Student: The site on this Rap1a immunity protein domain-containing protein is largely helical and mixes charged, polar and greasy side chains. How can an antibody Fv cover the greasy ones without burying a charge unpaired?

Target: MRLLPLVIMLSACAVCQAQGTRTWHFTGAELVAALEGRMPSELRDASRSRQFSSSYAQAYVVGIADQTQGTVWCTPTGVLPHELKDRVYSYLSKLPTSRLAENAGPLVSEALHQAFACR

Starting Fv: VH: QVQLVQSGAEVKKPGASVKVSCKASGYTFANKTFNWMRQAPGQGLEWMGWIFRGDGKTKYADKFQGRVTFTLDTSISTAYMELSRLRSDDTAVYYCARRGGLVTFQFAYWGQGTLVTVSS VL: DVVMTQSPLSLPVTLGQPASISCRSSQSLLFDDDNTLLHWYLQKPGQSPQLLIYKVSNRASGVPDRFSGSGSGTDFTLKISRVEAEDVGVYYCMQLMGPPETFGQGTKLEIK

Predicted complex (target, then binder):
Amino acid sequence: MRLLPLVIMLSACAVCQAQGTRTWHFTGAELVAALEGRMPSELRDASRSRQFSSSYAQAYVVGIADQTQGTVWCTPTGVLPHELKDRVYSYLSKLPTSRLAENAGPLVSEALHQAFACR
Amino acid sequence: QVQLVQSGAEVKKPGASVKVSCKASGYTFANKTFNWMRQAPGQGLEWMGWIFRGDGKTKYADKFQGRVTFTLDTSISTAYMELSRLRSDDTAVYYCARRGGLVTFQFAYWGQGTLVTVSS
Amino acid sequence: DVVMTQSPLSLPVTLGQPASISCRSSQSLLFDDDNTLLHWYLQKPGQSPQLLIYKVSNRASGVPDRFSGSGSGTDFTLKISRVEAEDVGVYYCMQLMGPPETFGQGTKLEIK
């Protein structure tokens, strides 16, 4: 049996492969939702929920930008957090919809590379 | 840039349903929310909700929850709003709109509007 | 729901004179940092609404500089320094702080 059929047989790994539980945080679609202030939360106040969502998405983007600055993307003059968010949002807005199911982390890197390629 | 073209005016009887289309053209059918608003005669604008192209998720304003459904046909770049169990106070011009940019959350692109008249 | 209240609701103005429209919100529209989610739209007769001013004071592309916006928190003003015939229509303020997104009642500007 191939690895995949064997896994089905053995673990029936219907159990193993599981329910689609991810080990990473955002899909591209979820990051778009967070950037737009639509991330689900337990906050009762709708405006606080939107504020939390936007700040959370910004921190996510900035964290990846800091990790990849100088390798994936470069700027001689610095870039403000809101400009990073705008470039990521614009990139994801134009992406083939099927890719919005992917891990948002690499998608942010792609967006930053396209906007601020090193050279 | 993005152009939104809506379906034509409709006349309906109370209790019927109406389905309004909104076709995006010009540029790409972007992964942004499509928002729906309406405007009753002589009244102000009222937000009805949104649908997100990226995952098909929806949000409906509480007033319309249970009567309105937003859908997409991505193959023809078209969003739809269906309102059921129509009443005379549903007579309005219905608009689709899309965001222009992240930092503003504004509705920068509007369809031309679709008059729906509900009369017995 | 955030309630948006405009005044006046009817605004007859002599051609060439200034006009001022007030908008108040039932809660602060300060979102984060420098983002205040208050926008102004103009709906000309027979047309769909068009964005005029975003985030209190920023003119949308193609909007003449005779239009200006100001305010903060819950109190906002749209001004037209010299009203022209093409400015006729209904002006709406709008908030994006939370669902539902809500609009003011509208201010109908007319040339008298």

Tutor: We can compare variants, though every structure is computed and every verdict is a prediction from a modelled interface, not a measurement. Numbering runs sequentially along each chain. Binder residues carry VH or VL; all others are the target's.

Student: VH Gly54 grazes target Thr97 and Leu100. How would binding shift with VH G54K?

Tutor: It would likely weaken sharply. No reliable pose emerges; perhaps a long, charged chain cannot fit beside Leu100.

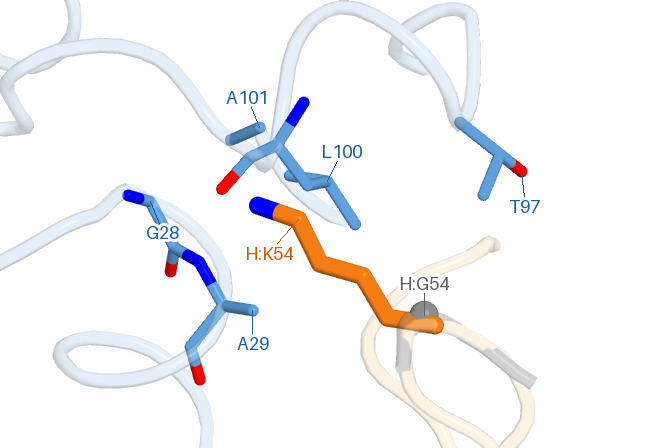
VH G54K overlaid on the earlier pose, old side chain gray and new orange, with target Ala29, Thr97 and Leu100 in blue. These views use one predicted model apiece and draw its polar contacts as dashes; only those that persist from model to model count as bonds in the text.

Student: VH Asn31 hydrogen-bonds to Thr97 and the target backbone, and VL Met97 rests on Ser47. Does VH N31T/VL M97T make a stronger partner?

Tutor: No, a far weaker one is predicted, without a dependable pose. Threonine may miss asparagine's hydrogen bonds, but either edit could be responsible.

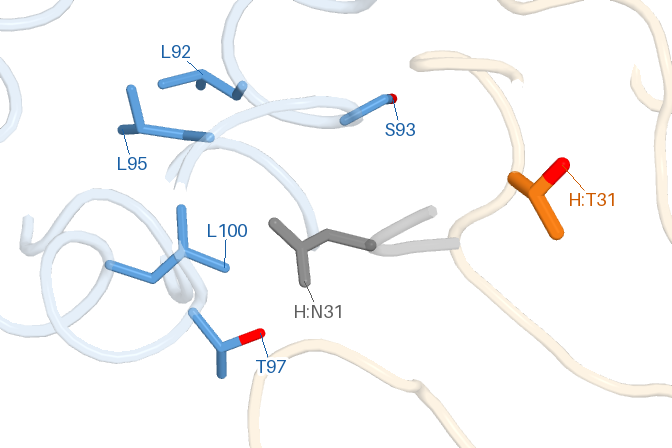
VH N31T overlaid on the earlier pose, near target Leu92, Ser93 and Thr97.

Student: VL Glu101 forms a salt bridge with Arg50. What is your verdict on VL E101Y?

Tutor: Unfavourable; predicted binding drops steeply. The pose is uncertain, but neutral tyrosine cannot replace that charge pairing.

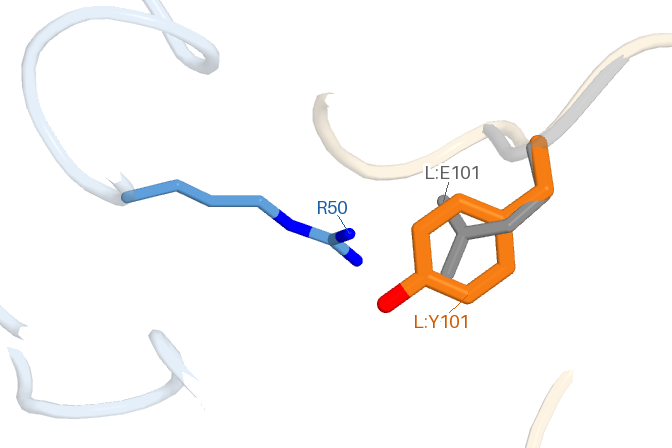
VL E101Y overlaid on the earlier pose, near target Arg50.

Student: VH Phe52 lies against Ala29, Val32 and Arg38. Does VH F52H help or hurt?

Tutor: It hurts badly in the prediction, leaving no trustworthy pose. Smaller, more polar histidine probably suits this greasy patch poorly.

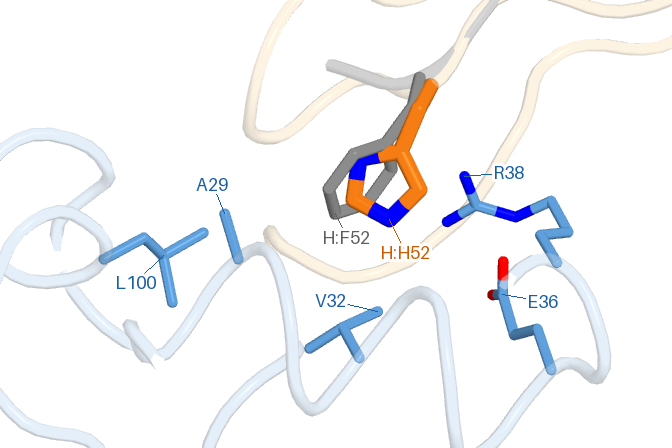
VH F52H overlaid on the earlier pose, near target Ala29, Val32 and Arg38.

Student: Back at VH Gly54, beside Thr97 and Leu100, could G54R boost binding?

Tutor: No, it likely reduces binding greatly. As with lysine, the model cannot place the binder reliably, suggesting that length or positive charge is unwelcome.

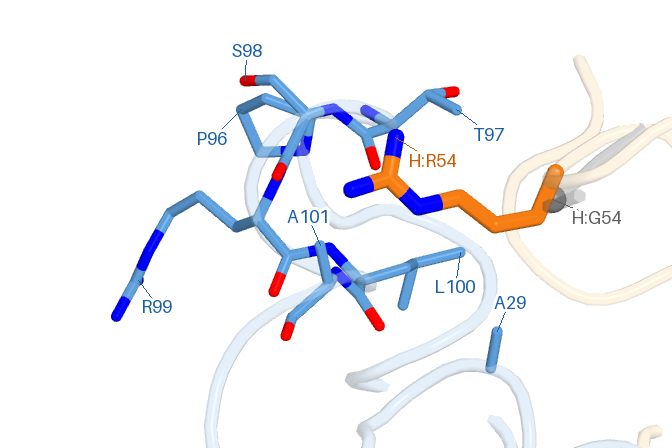
VH G54R overlaid on the earlier pose, near target Ala29, Thr97 and Leu100.

Student: VH Thr33 and VH Phe52 both touch Arg38. How would binding shift with VH T33S/F52Y?

Tutor: It would probably weaken severely, and no clear pose appears. Losing a methyl or adding a hydroxyl could disturb the packing there.

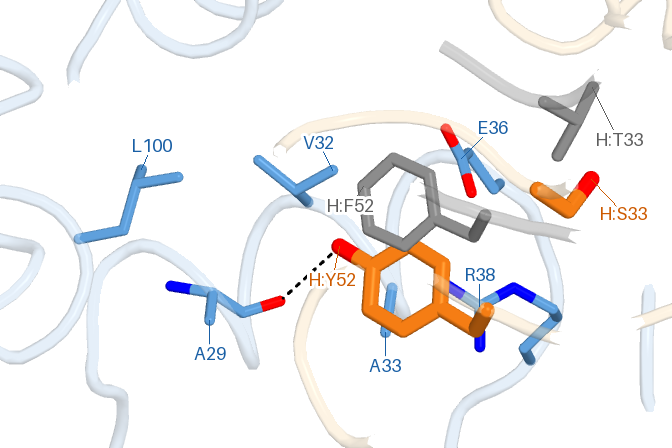
VH T33S/F52Y with target Ala29, Val32 and Arg38.

Student: VH Gly54 has only its glancing contacts, and VH Val103 has no steady ones. Does VH G54V/V103D make a stronger partner than the start?

Tutor: Yes, a stronger one is predicted, and it becomes the current lead. VH Val54 nestles against Ala29, Thr97 and Leu100, while VH Phe52 and VH Asp55 lose Ala29. VH Asp103 finds no steady partner. Compact, greasy valine plausibly fills a gap, though neither edit is tested alone.

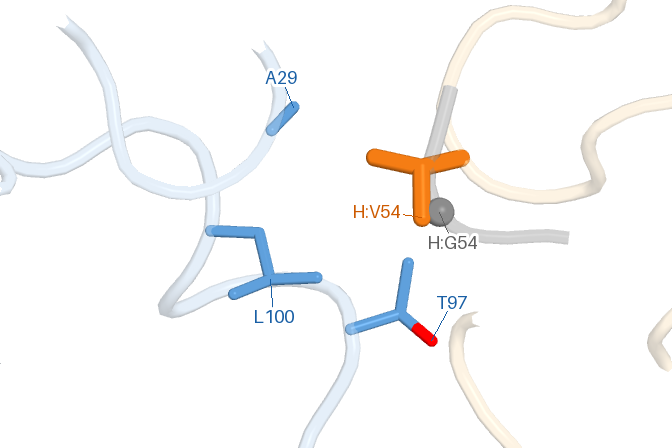
VH G54V with target Ala29, Thr97 and Leu100.

Student: VL Pro99, in CDR-L3, only brushes Ala46 and Arg50. What is the verdict on VL P99E?

Tutor: Favourable; predicted binding rises, and the edit joins the current lead. The glutamate forms a salt bridge with Arg50, and VH Phe52 regains Ala29. More negative charge around that arginine probably explains the gain.

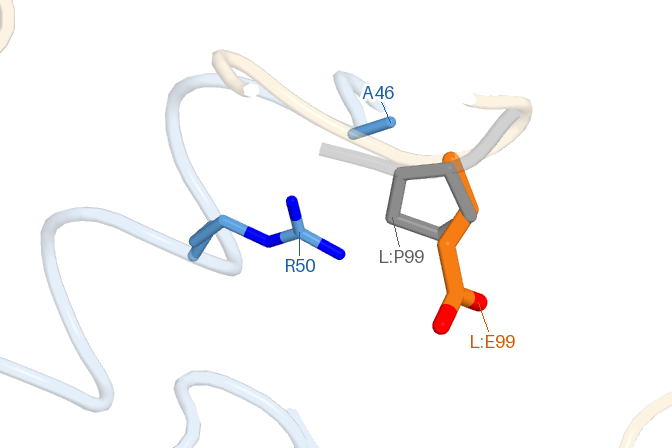
VL P99E with target Ala46 and Arg50.

Student: In CDR-H3, VH Arg99 makes a salt bridge with Glu36, and VH Gly100 skims Tyr89. Does VH R99E/G100V help or hurt?

Tutor: It is predicted to hurt greatly. The new glutamate pairs with Arg50 instead, and the valine makes no lasting contact. That bridge apparently cannot offset losing Glu36 and a flexible glycine.

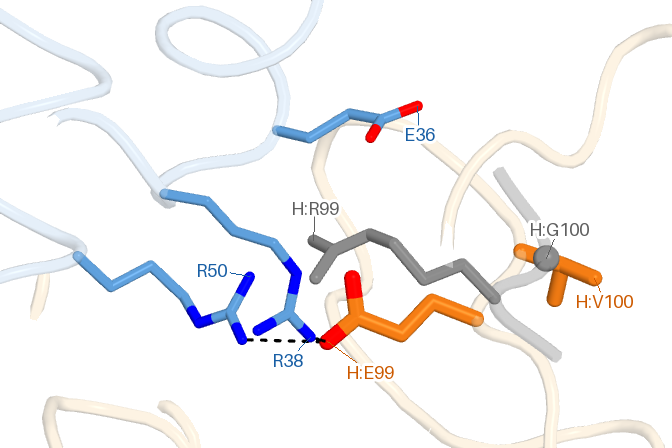
VH R99E/G100V, old binder overlaid on the new pose, with target Glu36, Arg38 and Arg50.

Student: VL Met97 leans on Ser47. Could VL M97I boost binding?

Tutor: No, binding likely stays level, so methionine remains. Isoleucine also touches Ser47, apparently serving as well. Elsewhere, VH Thr33 gains a backbone hydrogen bond to Glu36, while VH Leu102 loses Lys85.

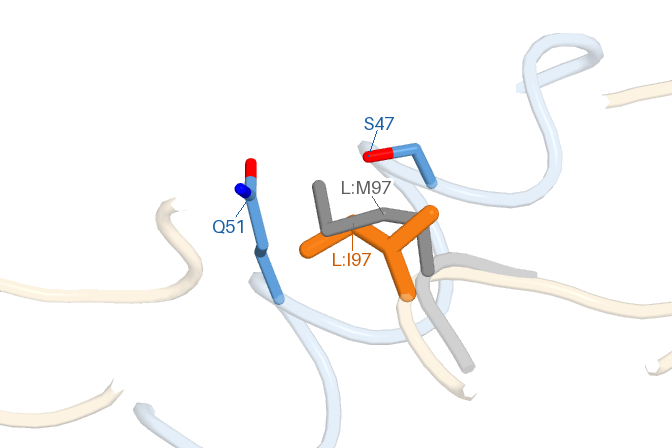
VL M97I with target Ser47 and Gln51.

Student: VH Gly101 hardly reaches Tyr89, while VL Phe31 covers Arg50, Gln51 and Ser54. How would binding shift with VH G101P/VL F31Y?

Tutor: It would likely weaken. Tyrosine adds hydrogen bonds to Ser54 and the Arg50 backbone, but proline makes no steady contact and VH Phe52 loses Ala29. Proline may distort CDR-H3, though the edits' effects cannot be separated.

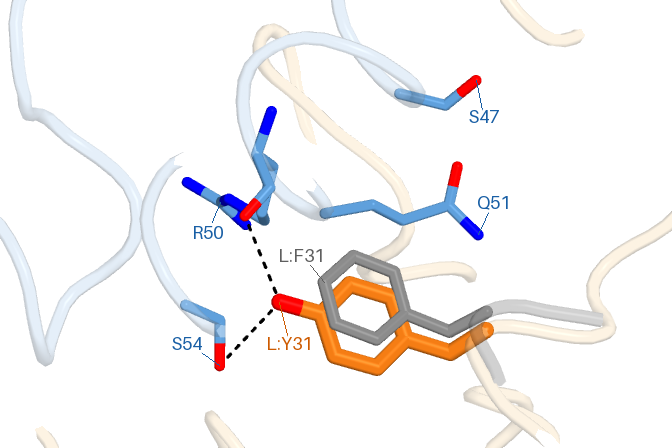
VL F31Y with target Arg50, Gln51 and Ser54.

Student: Returning to VL Met97 on Ser47, does M97L give a stronger partner than the current lead?

Tutor: No, a weaker one is expected. Leucine still touches Ser47, but VL Gln27 loses its hydrogen bond there and VH Phe52 slips off Ala29. Why leucine and isoleucine differ is unclear from their own contacts.

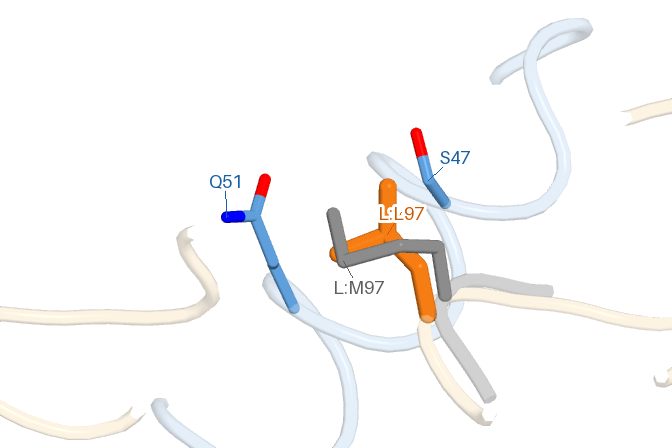
VL M97L with target Ser47 and Gln51.

Student: With VH Arg99 bridging to Glu36, what verdict would you give R99E alone?

Tutor: Unfavourable; modelled binding goes down. The glutamate sits near Glu36, where like charges probably repel. VH Thr33 gains a hydrogen bond to Glu36, but VH Val54 loses Thr97 and VL Gln27 loses Ser47. The milder drop suggests that VH G100V adds harm in the paired step.

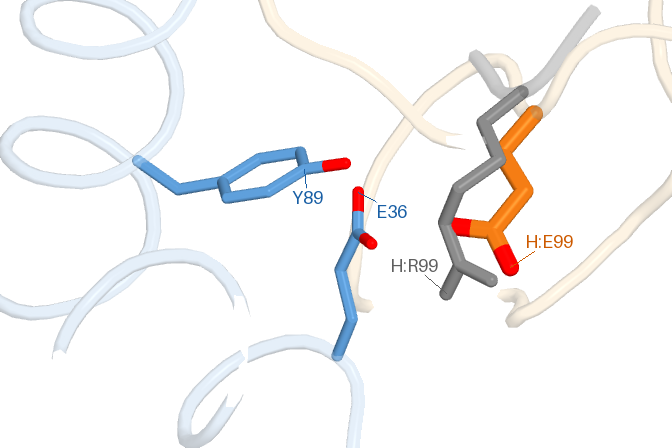
VH R99E with target Glu36 and Tyr89.

Student: VH Gly100 grazes Tyr89, and VL Met97 contacts Ser47. Does VH G100Y/VL M97P help or hurt?

Tutor: It hurts predicted binding severely. Tyrosine scarcely engages Tyr89, and although proline's backbone hydrogen-bonds to Ser47, VH Phe52, VH Leu102 and VL Gln27 each lose a contact. Either edit could be bending its loop out of shape.

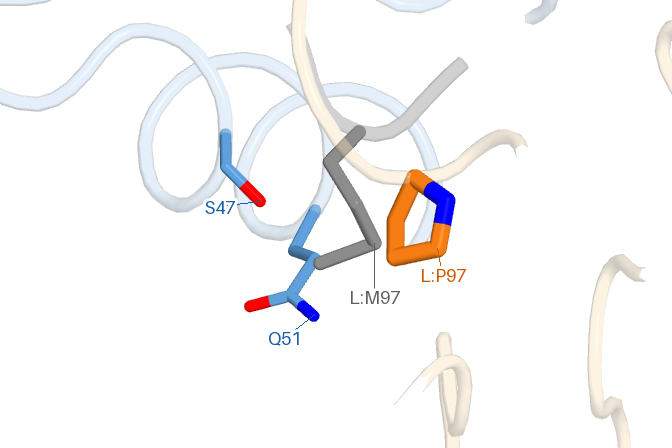
VL M97P with target Ser47 and Gln51.

Student: VL Leu96 hydrogen-bonds to Arg50 through its backbone. Could VL L96G boost binding?

Tutor: Yes, it likely does, and it enters the current lead. The backbone bond survives, though VL Gln27 loses Ser47. VH Asp103 leaves the like-charged Asp86, gaining a salt bridge with Lys85 and a hydrogen bond to Ser54, and VH Phe105 reaches Gly37. Removing leucine's bulk may let CDR-H3 settle differently.

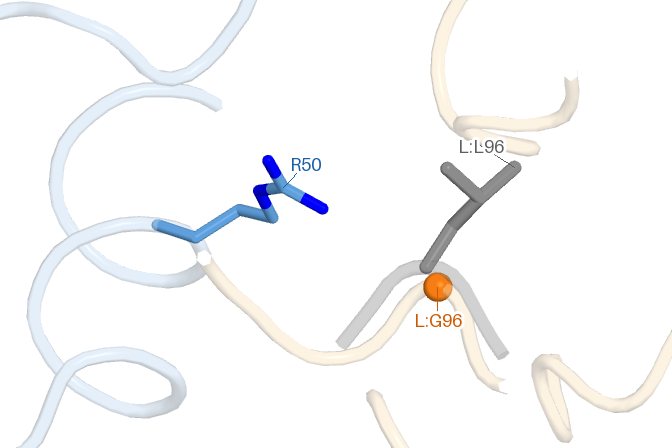
VL L96G with target Arg50.

Student: VH Phe52 sits against Ala29, Val32 and Arg38. How would binding shift with F52Y alone?

Tutor: It would likely weaken. Tyrosine keeps Val32 and Arg38 but loses Ala29, perhaps because its hydroxyl fits poorly on that nonpolar surface.

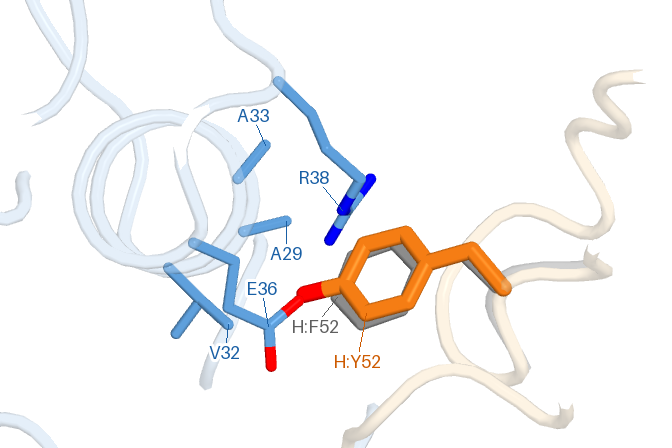
VH F52Y with target Ala29, Val32 and Arg38.

Student: VH Asn31 hydrogen-bonds to Thr97 and the backbone of Leu92, Ser93 and Leu95. Does VH N31F make a stronger partner?

Tutor: No, a weaker one is predicted. Phenylalanine merely brushes Tyr89, and the loss of those hydrogen bonds is the likely cost.

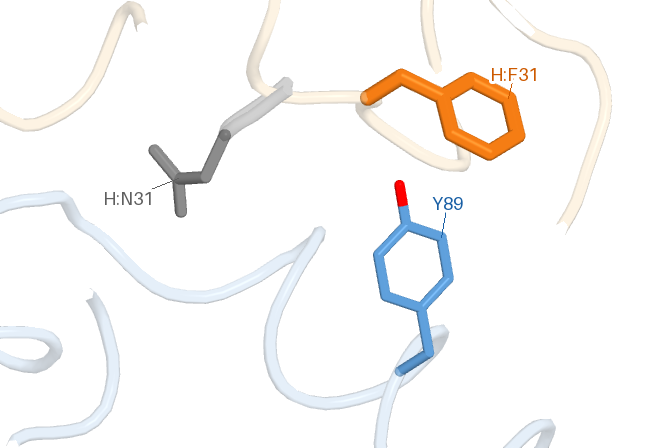
VH N31F, old binder overlaid on the new pose, with target Tyr89.

Student: Which design comes out best overall?

Tutor: The one carrying VH G54V/V103D and VL L96G/P99E, which is predicted to bind far better than the start.

Its sequence: VH: QVQLVQSGAEVKKPGASVKVSCKASGYTFANKTFNWMRQAPGQGLEWMGWIFRVDGKTKYADKFQGRVTFTLDTSISTAYMELSRLRSDDTAVYYCARRGGLDTFQFAYWGQGTLVTVSS VL: DVVMTQSPLSLPVTLGQPASISCRSSQSLLFDDDNTLLHWYLQKPGQSPQLLIYKVSNRASGVPDRFSGSGSGTDFTLKISRVEAEDVGVYYCMQGMGEPETFGQGTKLEIK

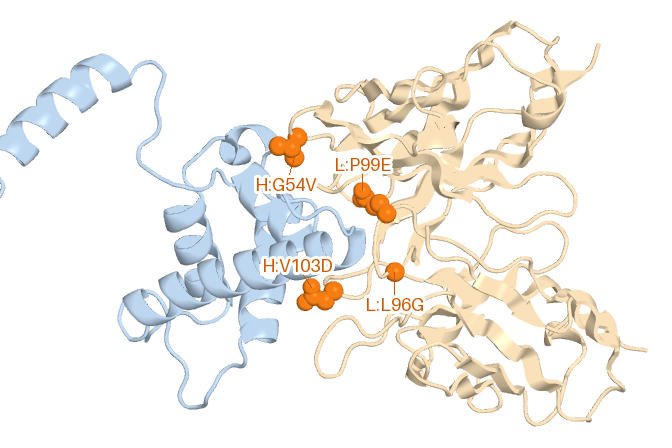
The whole final complex, target pale blue and binder pale orange, with side chains that differ from the start as orange spheres.

Student: So what does this target want from a binder?

Tutor: The predictions favour VH Asn31 for hydrogen bonds to the backbone where a target helix ends, and nonpolar VH Phe52 and compact VH Val54 around Ala29. VH Leu102 and VH Phe105 supply further packing, though neither is varied. They also favour acids facing the target's bases: VL Glu99 and VL Glu101 at Arg50, and VH Asp103 at Lys85, a pairing that appears with glycine at VL position 96. VL position 97 accepts methionine or isoleucine.

They disfavour long positive chains at VH position 54, more polar rings at VH 52, a bulky ring at VH 31, leucine at VL 97 and tyrosine in place of VL Glu101. Arginine beats glutamate at VH 99, although in the final model it sits near Arg50 without its Glu36 bridge. VH Gly100 and VH Gly101 seem best left flexible, but that evidence comes only from paired edits.